Mutating a nanobody against an ArsR family transcriptional regulator

The nanobody covers an exposed strand of this bacterial ArsR family transcriptional regulator, along with a neighboring loop and nearby helical surface. Its CDR3 lies along the strand, pairing with it backbone to backbone. All structures and statements about binding here come from computation, not experiment.

Target sequence: MTELNQPGRQPGWNYLSNHSHVLICLVQNPHARIRDIAARVQITERAVQRILQDLEAAGVITKEKQGRRNRYTINLEGHLRHPLESHARVRDLLAFAVEEGL

Starting nanobody: EVKLVESGGGLVQPGGSLRLSCAASGGSGSRSLLGWYRQTPGKQRDLVADITSRGITNYGDSVKGRFTISRDNTKNTVYLQMNSLKPEDTAVYYCARGDVDGGPKYKRLTTWWGQGTQVTVSS

Computed backbone of the complex, before any changes:
């Protein structure tokens, strides 16, 4: 097996951060729960929660609770954070994931 | 506004069975994720089981093989059949409904929760 095709092996690096992976999980399965996201990204539930807090602090997602209703809103219009990517929007980052996860 | 009403909780001996029901009213209902979560004091709500409108099910590891989720789309109701109950199944069980909407500018994920029903498994 090549290094690129060994499922379950600890990867040396990925092109996208786990913040991107969490966003991809949410977009591909809008009903995804923290437990499901953690399993797919291969990180702990606590790490997923911390990433969600980071995304909220950056305005990429907003979280609200009113009584027995919980809601996440993902802002697709925000720009990416790194100067090399700042011309692109969150929807551009996620575009390939929506196409592939359908 | 979605309203969820759970029923069927109670006290049961280890090895016993209970069936939980949750009737949903309001909202469209036809393309929704319905599910059951449970919570013990001081801990977060954990997934027990969920089911899509097309009948695809997902279970928490600790309940696989013992619990069965089902739904009746004509009654907008979700059920949880709990067999071979253990003391660690003791919790408040919450019905949940998840919907998705949005457009080119946003995606919006909404979960509604019921009030909860107590399940107690003790000898």
């Amino acid at each position: 097996m090549t290094e690129l095709n060994q499922p379950g092996r600890q990867p040396g690096w990925n092109y996208l951060s786990n913040h991107s992976h969490v966003l991809i999980c949410l977009v591909q399965n809008p009903h995804a729960r923290i437990r499901d996201i953690a399993a797919r990204v291969q990180i702990t539930e606590r790490a997923v929660q911390r990433i969600l807090q980071d995304l909220e602090a950056a305005g990429v997602i907003t979280k609200e609770k009113q009584g027995r209703r919980n809601r996440y809103t993902i802002n697709l219009e925000g720009h990416l954070r790194h100067p090399l990517e700042s011309h692109a929007r969150v929807r551009d980052l996620l575009a390939f994931a929506v196409e592939e996860g359908l | 506004e979605v309203k969820l009403v759970e029923s069927g909780g109670g006290l049961v001996q280890p090895g016993g069975s209970l069936r939980l029901s949750c009737a949903a009213s309001g909202g469209s209902g036809s393309r929704s994720l319905l599910g059951w979560y449970r919570q013990t004091p001081g801990k977060q709500r954990d997934l027990v089981a969920d089911i899509t409108s097309r009948g695809i099910t997902n279970y928490g590891d600790s309940v696989k093989g013992r619990f069965t989720i089902s739904r009746d789309n004509t009654k907008n109701t979700v059920y949880l059949q709990m067999n071979s109950l253990k003391p660690e199944d003791t919790a408040v069980y919450y019905c949940a409904r998840g919907d998705v909407d949005g457009g080119p500018k946003y995606k919006r994920l909404t979960t509604w929760w019921g009030q909860g029903t107590q399940v107690t498994v003790s000898s």

Numbering is sequential along each chain and follows no antibody scheme. Binder K105, K107, L109, T111 and W113 make backbone hydrogen bonds with target L76, I74, Y72, N70 and R68, respectively. Binder V100 and L33 meet the target loop at P30 and H31.

The first round makes R108→V/T110→D. Binder R108 rests against the like-charged target R71, while binder T110 hydrogen-bonds to that arginine and touches target R69. With this pair, predicted binding suffers badly. No reliable pose emerges, so contacts cannot explain the loss or assign it to either mutation.

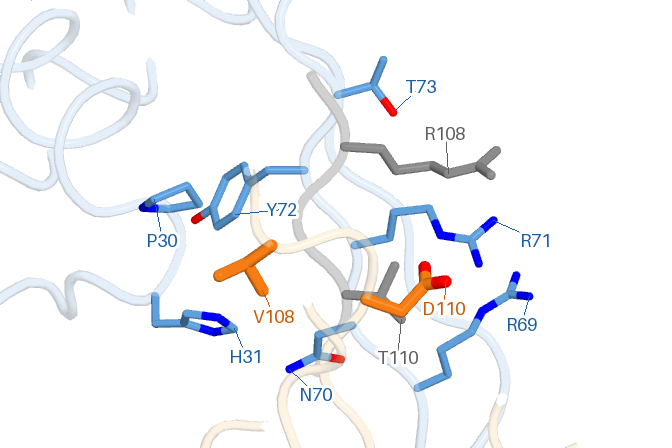
R108→V/T110→D laid onto the earlier pose near target R69 and R71, with old side chains gray, new ones orange and target residues blue. Throughout, dashed lines are the polar contacts of just the one model drawn; the text counts only contacts that most of the models share.

Next comes V100→I/L109→Y. Both original residues touch target P30, and binder L109 also lies against target Y72. In this variant, the modelled association is far weaker than in the running best, still the starting design. Again the pose is uncertain. Both side chains grow, so crowding is possible, but that is conjecture.

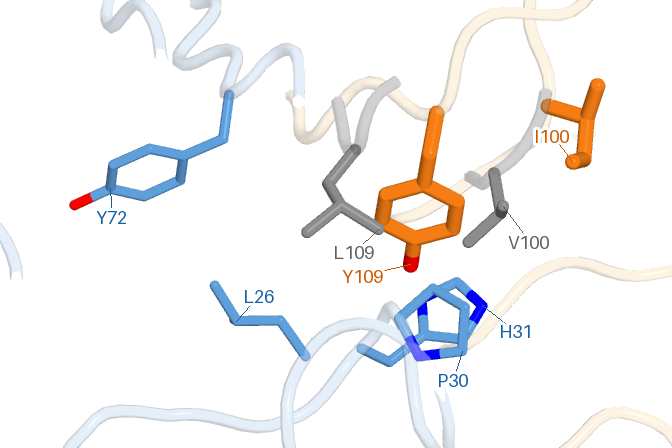
V100→I/L109→Y laid onto the earlier pose near target L26, P30 and Y72.

Round three, K107→I, changes a lysine whose only steady contact is its backbone pairing with target I74. For the binder carrying it, predicted association is favored over the running best. Isoleucine keeps the pairing and packs against target L76, which suggests that the side chain now adds useful nonpolar contact. The mutation is carried forward.

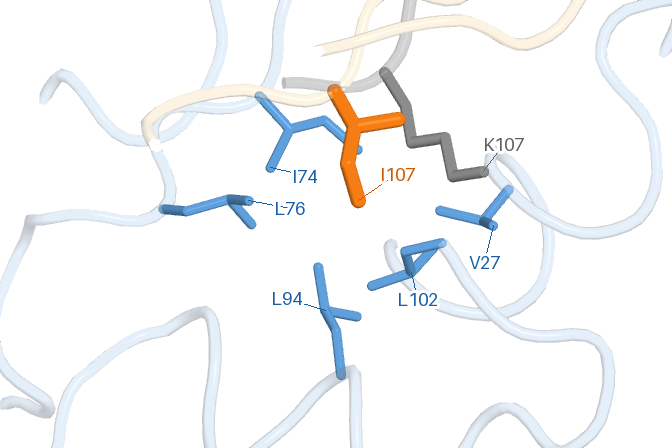
K107→I beside target I74, L76 and L94.

R108→V now comes alone, removing the binder arginine that lies against target R71. Variant and running best are predicted to bind about the same, so it is not kept. Valine still touches target R71, and contacts appear between binder L33 and target P30 and between binder Y106 and target N75. Relieving the charge repulsion apparently buys little here. This casts suspicion on T110→D in round one, although the background differs.

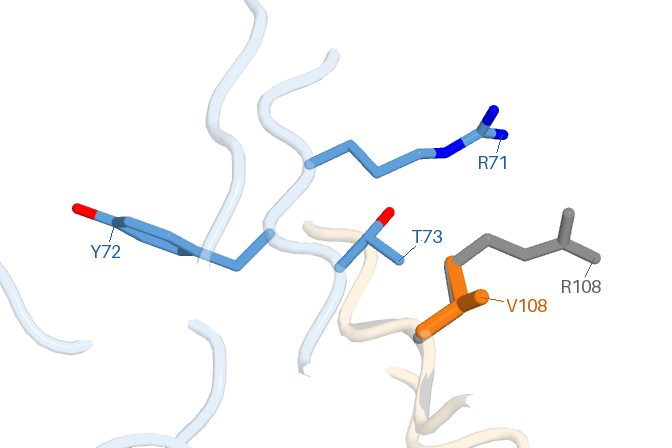
R108→V beside target R71, Y72 and T73.

Round five is L109→W. In the running best, this leucine sits among target L26, V27, Y72 and I74. Computed binding suffers severely. Tryptophan keeps the backbone pairing and hydrogen-bonds to the backbone of target V27, but packs against target P30 and L102 instead. Binder L33, A96 and G98 also lose interactions with target H31. The indole is probably too large for the leucine's hydrophobic niche and disturbs the neighboring loop contacts.

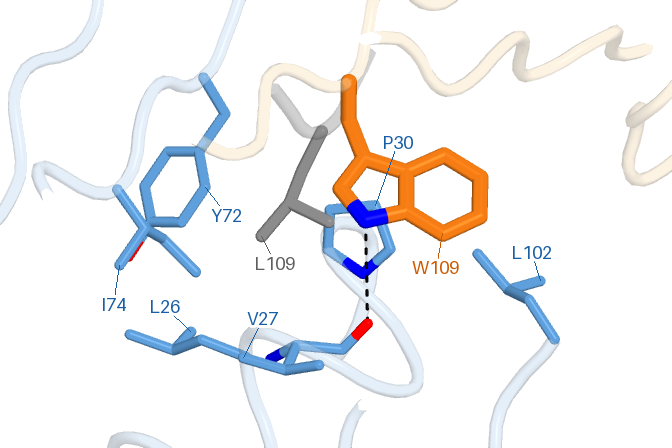
L109→W among target L26, V27, P30, Y72, I74 and L102.

R108→Q puts a neutral, polar side chain where arginine meets target R71. In this variant, binding is expected to be about as strong as in the running best. Glutamine touches target R71 and T73, but as with valine, losing the charge seems insufficient by itself. Arginine stays.

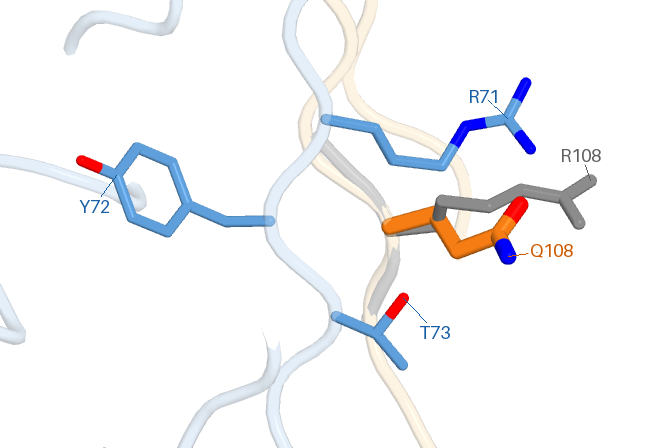
R108→Q beside target R71 and T73.

Round seven combines T111→I/W112→Y. Binder T111 hydrogen-bonds to the backbone of target P30 and touches target H31, while binder W112 lies against target R69. For this binder, predicted association is disfavored relative to the running best. Isoleucine keeps the strand pairing and contacts target P30, H31 and N70, but has no hydroxyl for the bond to P30. Tyrosine still meets target R69, and binder D46 gains a salt bridge to target R33. The lost hydrogen bond is a plausible cause, though this round cannot separate the mutations.

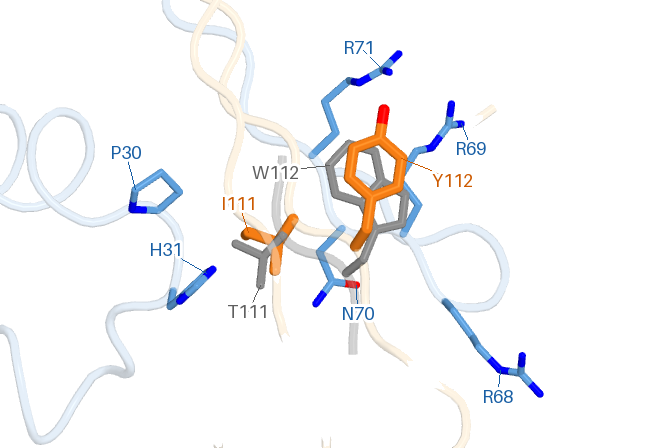
T111→I/W112→Y near target P30, H31, R69 and N70.

V100→F enlarges a side chain that rests on target P30. Set against the running best, the variant is predicted to bind about equally, and valine stays. The ring reaches target Q28 and L102 as well as P30, so there appears to be room here but little reward for filling it.

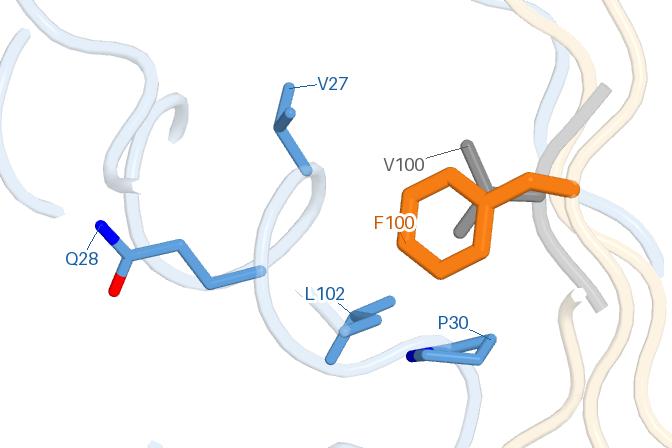
V100→F near target Q28, P30 and L102.

In CDR1, L33→I alters a leucine that touches target N29 and H31 and bonds to that histidine through its backbone. Modelled binding is essentially unaffected, and leucine is retained. Isoleucine contacts target P30 and H31. The histidine loses its bonds to the backbone of binder residues 33 and 98, but gains hydrogen bonds with binder Y37 and contact with binder D50. These changes may simply cancel.

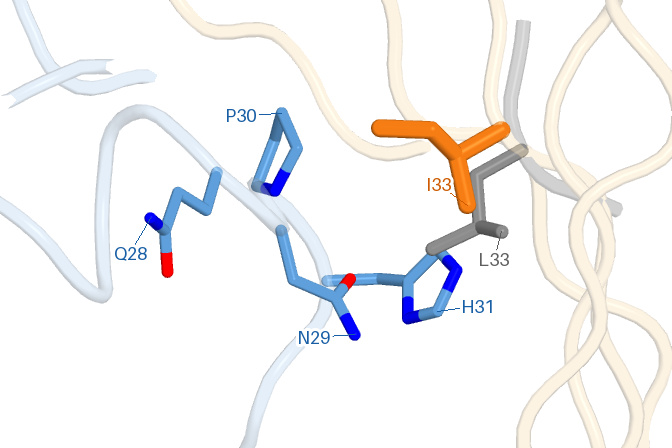
L33→I beside target N29, P30 and H31.

Round ten takes W112→Y alone, where tryptophan lies against target R69. In this variant, computed binding is about as strong as in the running best, which stands. Tyrosine makes the same contact, so either ring seems adequate against the arginine. That points to T111→I as the likelier liability in round seven.

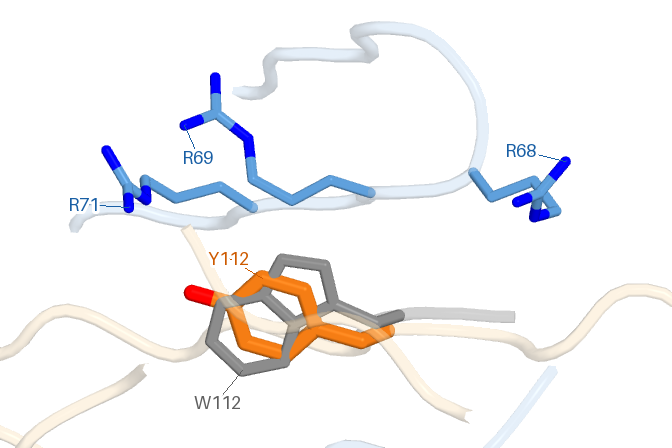
W112→Y near target R68, R69 and R71.

I107→R replaces the isoleucine that pairs with target I74 and touches target L76. Predicted association is on par with the running best, so isoleucine remains. Arginine keeps the backbone bond and reaches target V27 and V98. Binder L109 shifts its packing from target Y72 to P30, and binder Q115 leaves target R68. Since a positive charge is tolerated, the original lysine's shortcoming was probably its lack of packing.

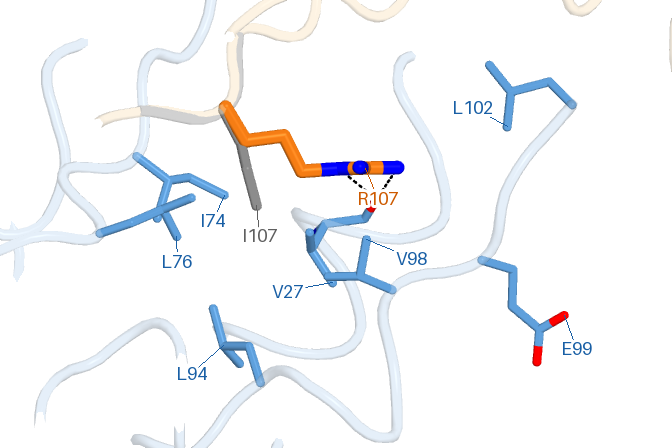
I107→R among target V27, I74, L76 and V98.

Round twelve makes G29→I, at a CDR1 glycine with no steady target contact. Compared with the running best, the variant is predicted to bind tighter, and it is carried forward. Isoleucine makes no steady contact either, so the interface does not explain the gain. Replacing a flexible glycine might restrain the loop in a useful shape.

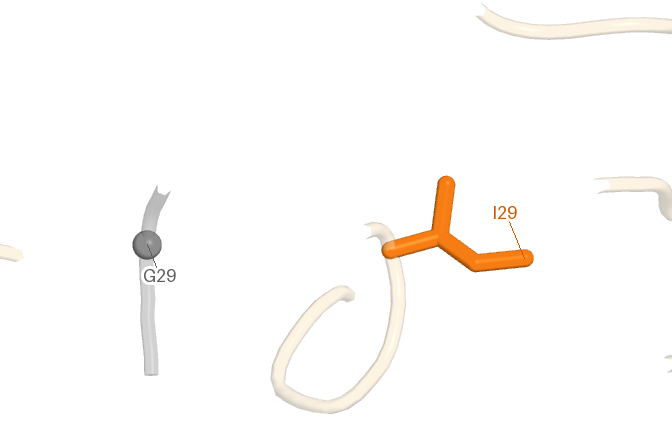
G29→I with the old binder laid onto the new pose and no target residue close enough to draw.

G102→F changes another glycine without a lasting target contact, this time in CDR3. Here predicted binding is about unchanged, and the mutation is set aside. The ring finds target V27, while binder Y37 and Y106 pick up target R33 and N75, respectively. The added contacts apparently amount to little.

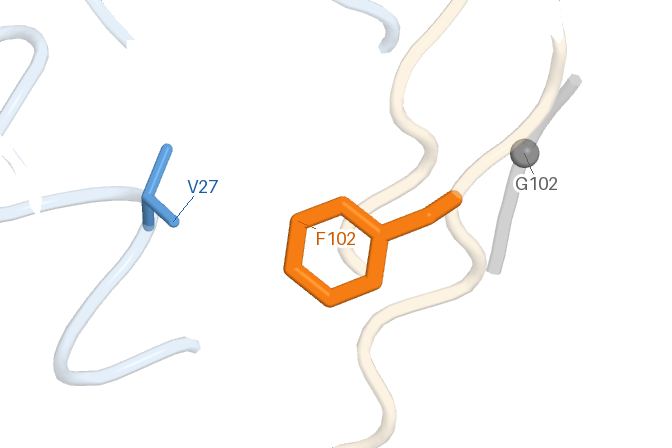
G102→F beside target V27.

Round fourteen joins G102→F/R108→V, replacing that same glycine and the arginine next to target R71. In this variant, modelled binding is stronger than in the running best, and both mutations are kept. Phenylalanine now rests on target V98, and valine touches target R71 without repulsion. Binder Y37 hydrogen-bonds to target H31 and contacts target R33, while binder G98 loses its bond to the histidine. Neither mutation helped alone, so they may cooperate through a small shift in pose, although R108→V was only tried singly before G29→I was present.

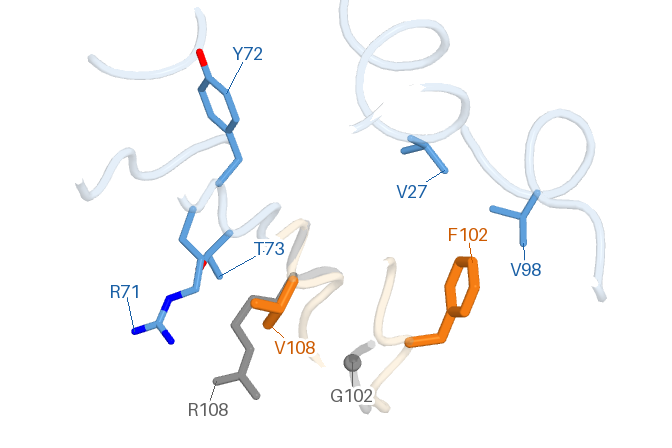
G102→F/R108→V near target V27, R71 and V98.

Y106→F removes the hydroxyl from a ring lying over target T73 and N75. For this binder, the expected association is on par with the running best, which keeps tyrosine. Phenylalanine preserves both contacts, suggesting that the hydroxyl contributes little.

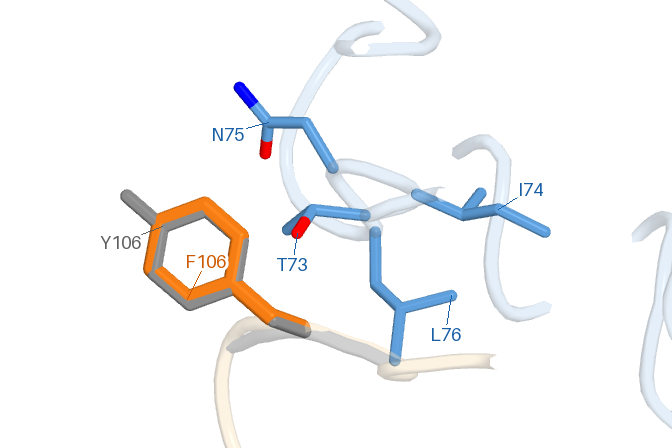
Y106→F beside target T73 and N75.

S53→K/Y106→N changes the same tyrosine along with a CDR2 serine that has no steady contact. Variant and running best are computed to bind about the same, and neither mutation is kept. Lysine finds no stable partner, and asparagine touches target T73 but not N75. Unless the two effects offset each other, binder position 106 does not seem to need a ring.

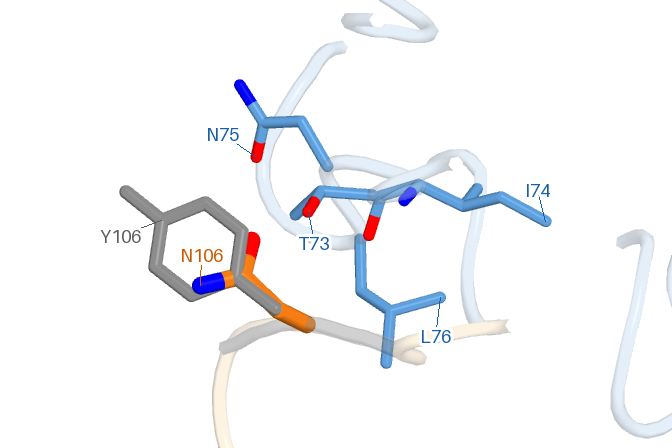
Y106→N beside target T73 and N75.

S32→G removes a CDR1 side chain that has no steady contact with the target. With this mutation, predicted binding suffers. Glycine has no such contact either, so the cause is presumably indirect, perhaps a looser loop next to binder L33.

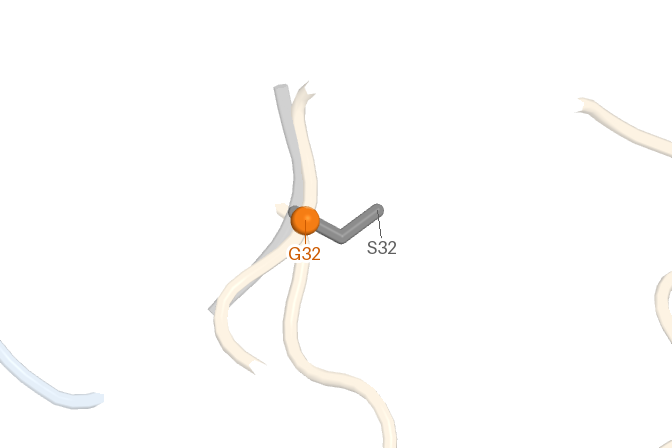
S32→G, with no target residue close enough to draw.

The best design overall is the one from round fourteen. It carries G29→I/G102→F/K107→I/R108→V, has a confidently modelled interface, and is predicted to bind far better than the start.

Final nanobody: EVKLVESGGGLVQPGGSLRLSCAASGGSISRSLLGWYRQTPGKQRDLVADITSRGITNYGDSVKGRFTISRDNTKNTVYLQMNSLKPEDTAVYYCARGDVDFGPKYIVLTTWWGQGTQVTVSS

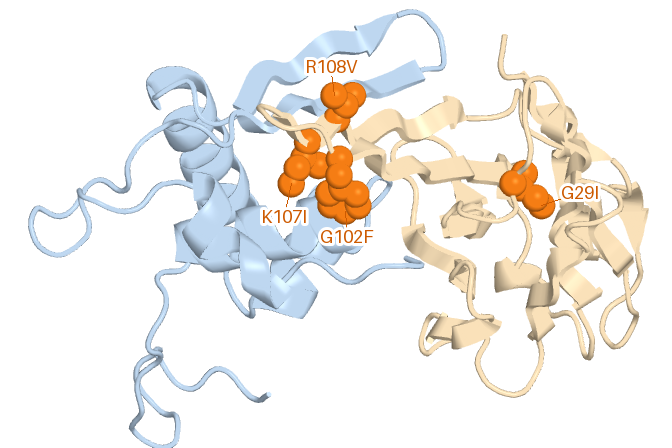
The whole final complex, with the target pale blue, the binder pale orange and side chains that differ from the start as orange spheres.

For this target, the predictions favor a CDR3 that pairs with the target backbone from R68 to L76, while binder L33, Y37 and T111 hold target H31. Along the binder strand they prefer leucine at 109 for the hydrophobic niche, a side chain that packs at 107, whether isoleucine or arginine, and probably threonine at 110 and 111. Phenylalanine at 102 and valine at 108 are favored as a pair. In CDR1, isoleucine at 29 and serine at 32 each do better than glycine, despite making no steady target contact.

Binder positions 33, 100, 106 and 112 look more forgiving, accepting isoleucine, phenylalanine, phenylalanine and tyrosine, respectively. The predictions argue against a bulky aromatic at 109 and glycine at 29 or 32, and, less certainly because neither was tried alone, against aspartate at 110 and isoleucine at 111.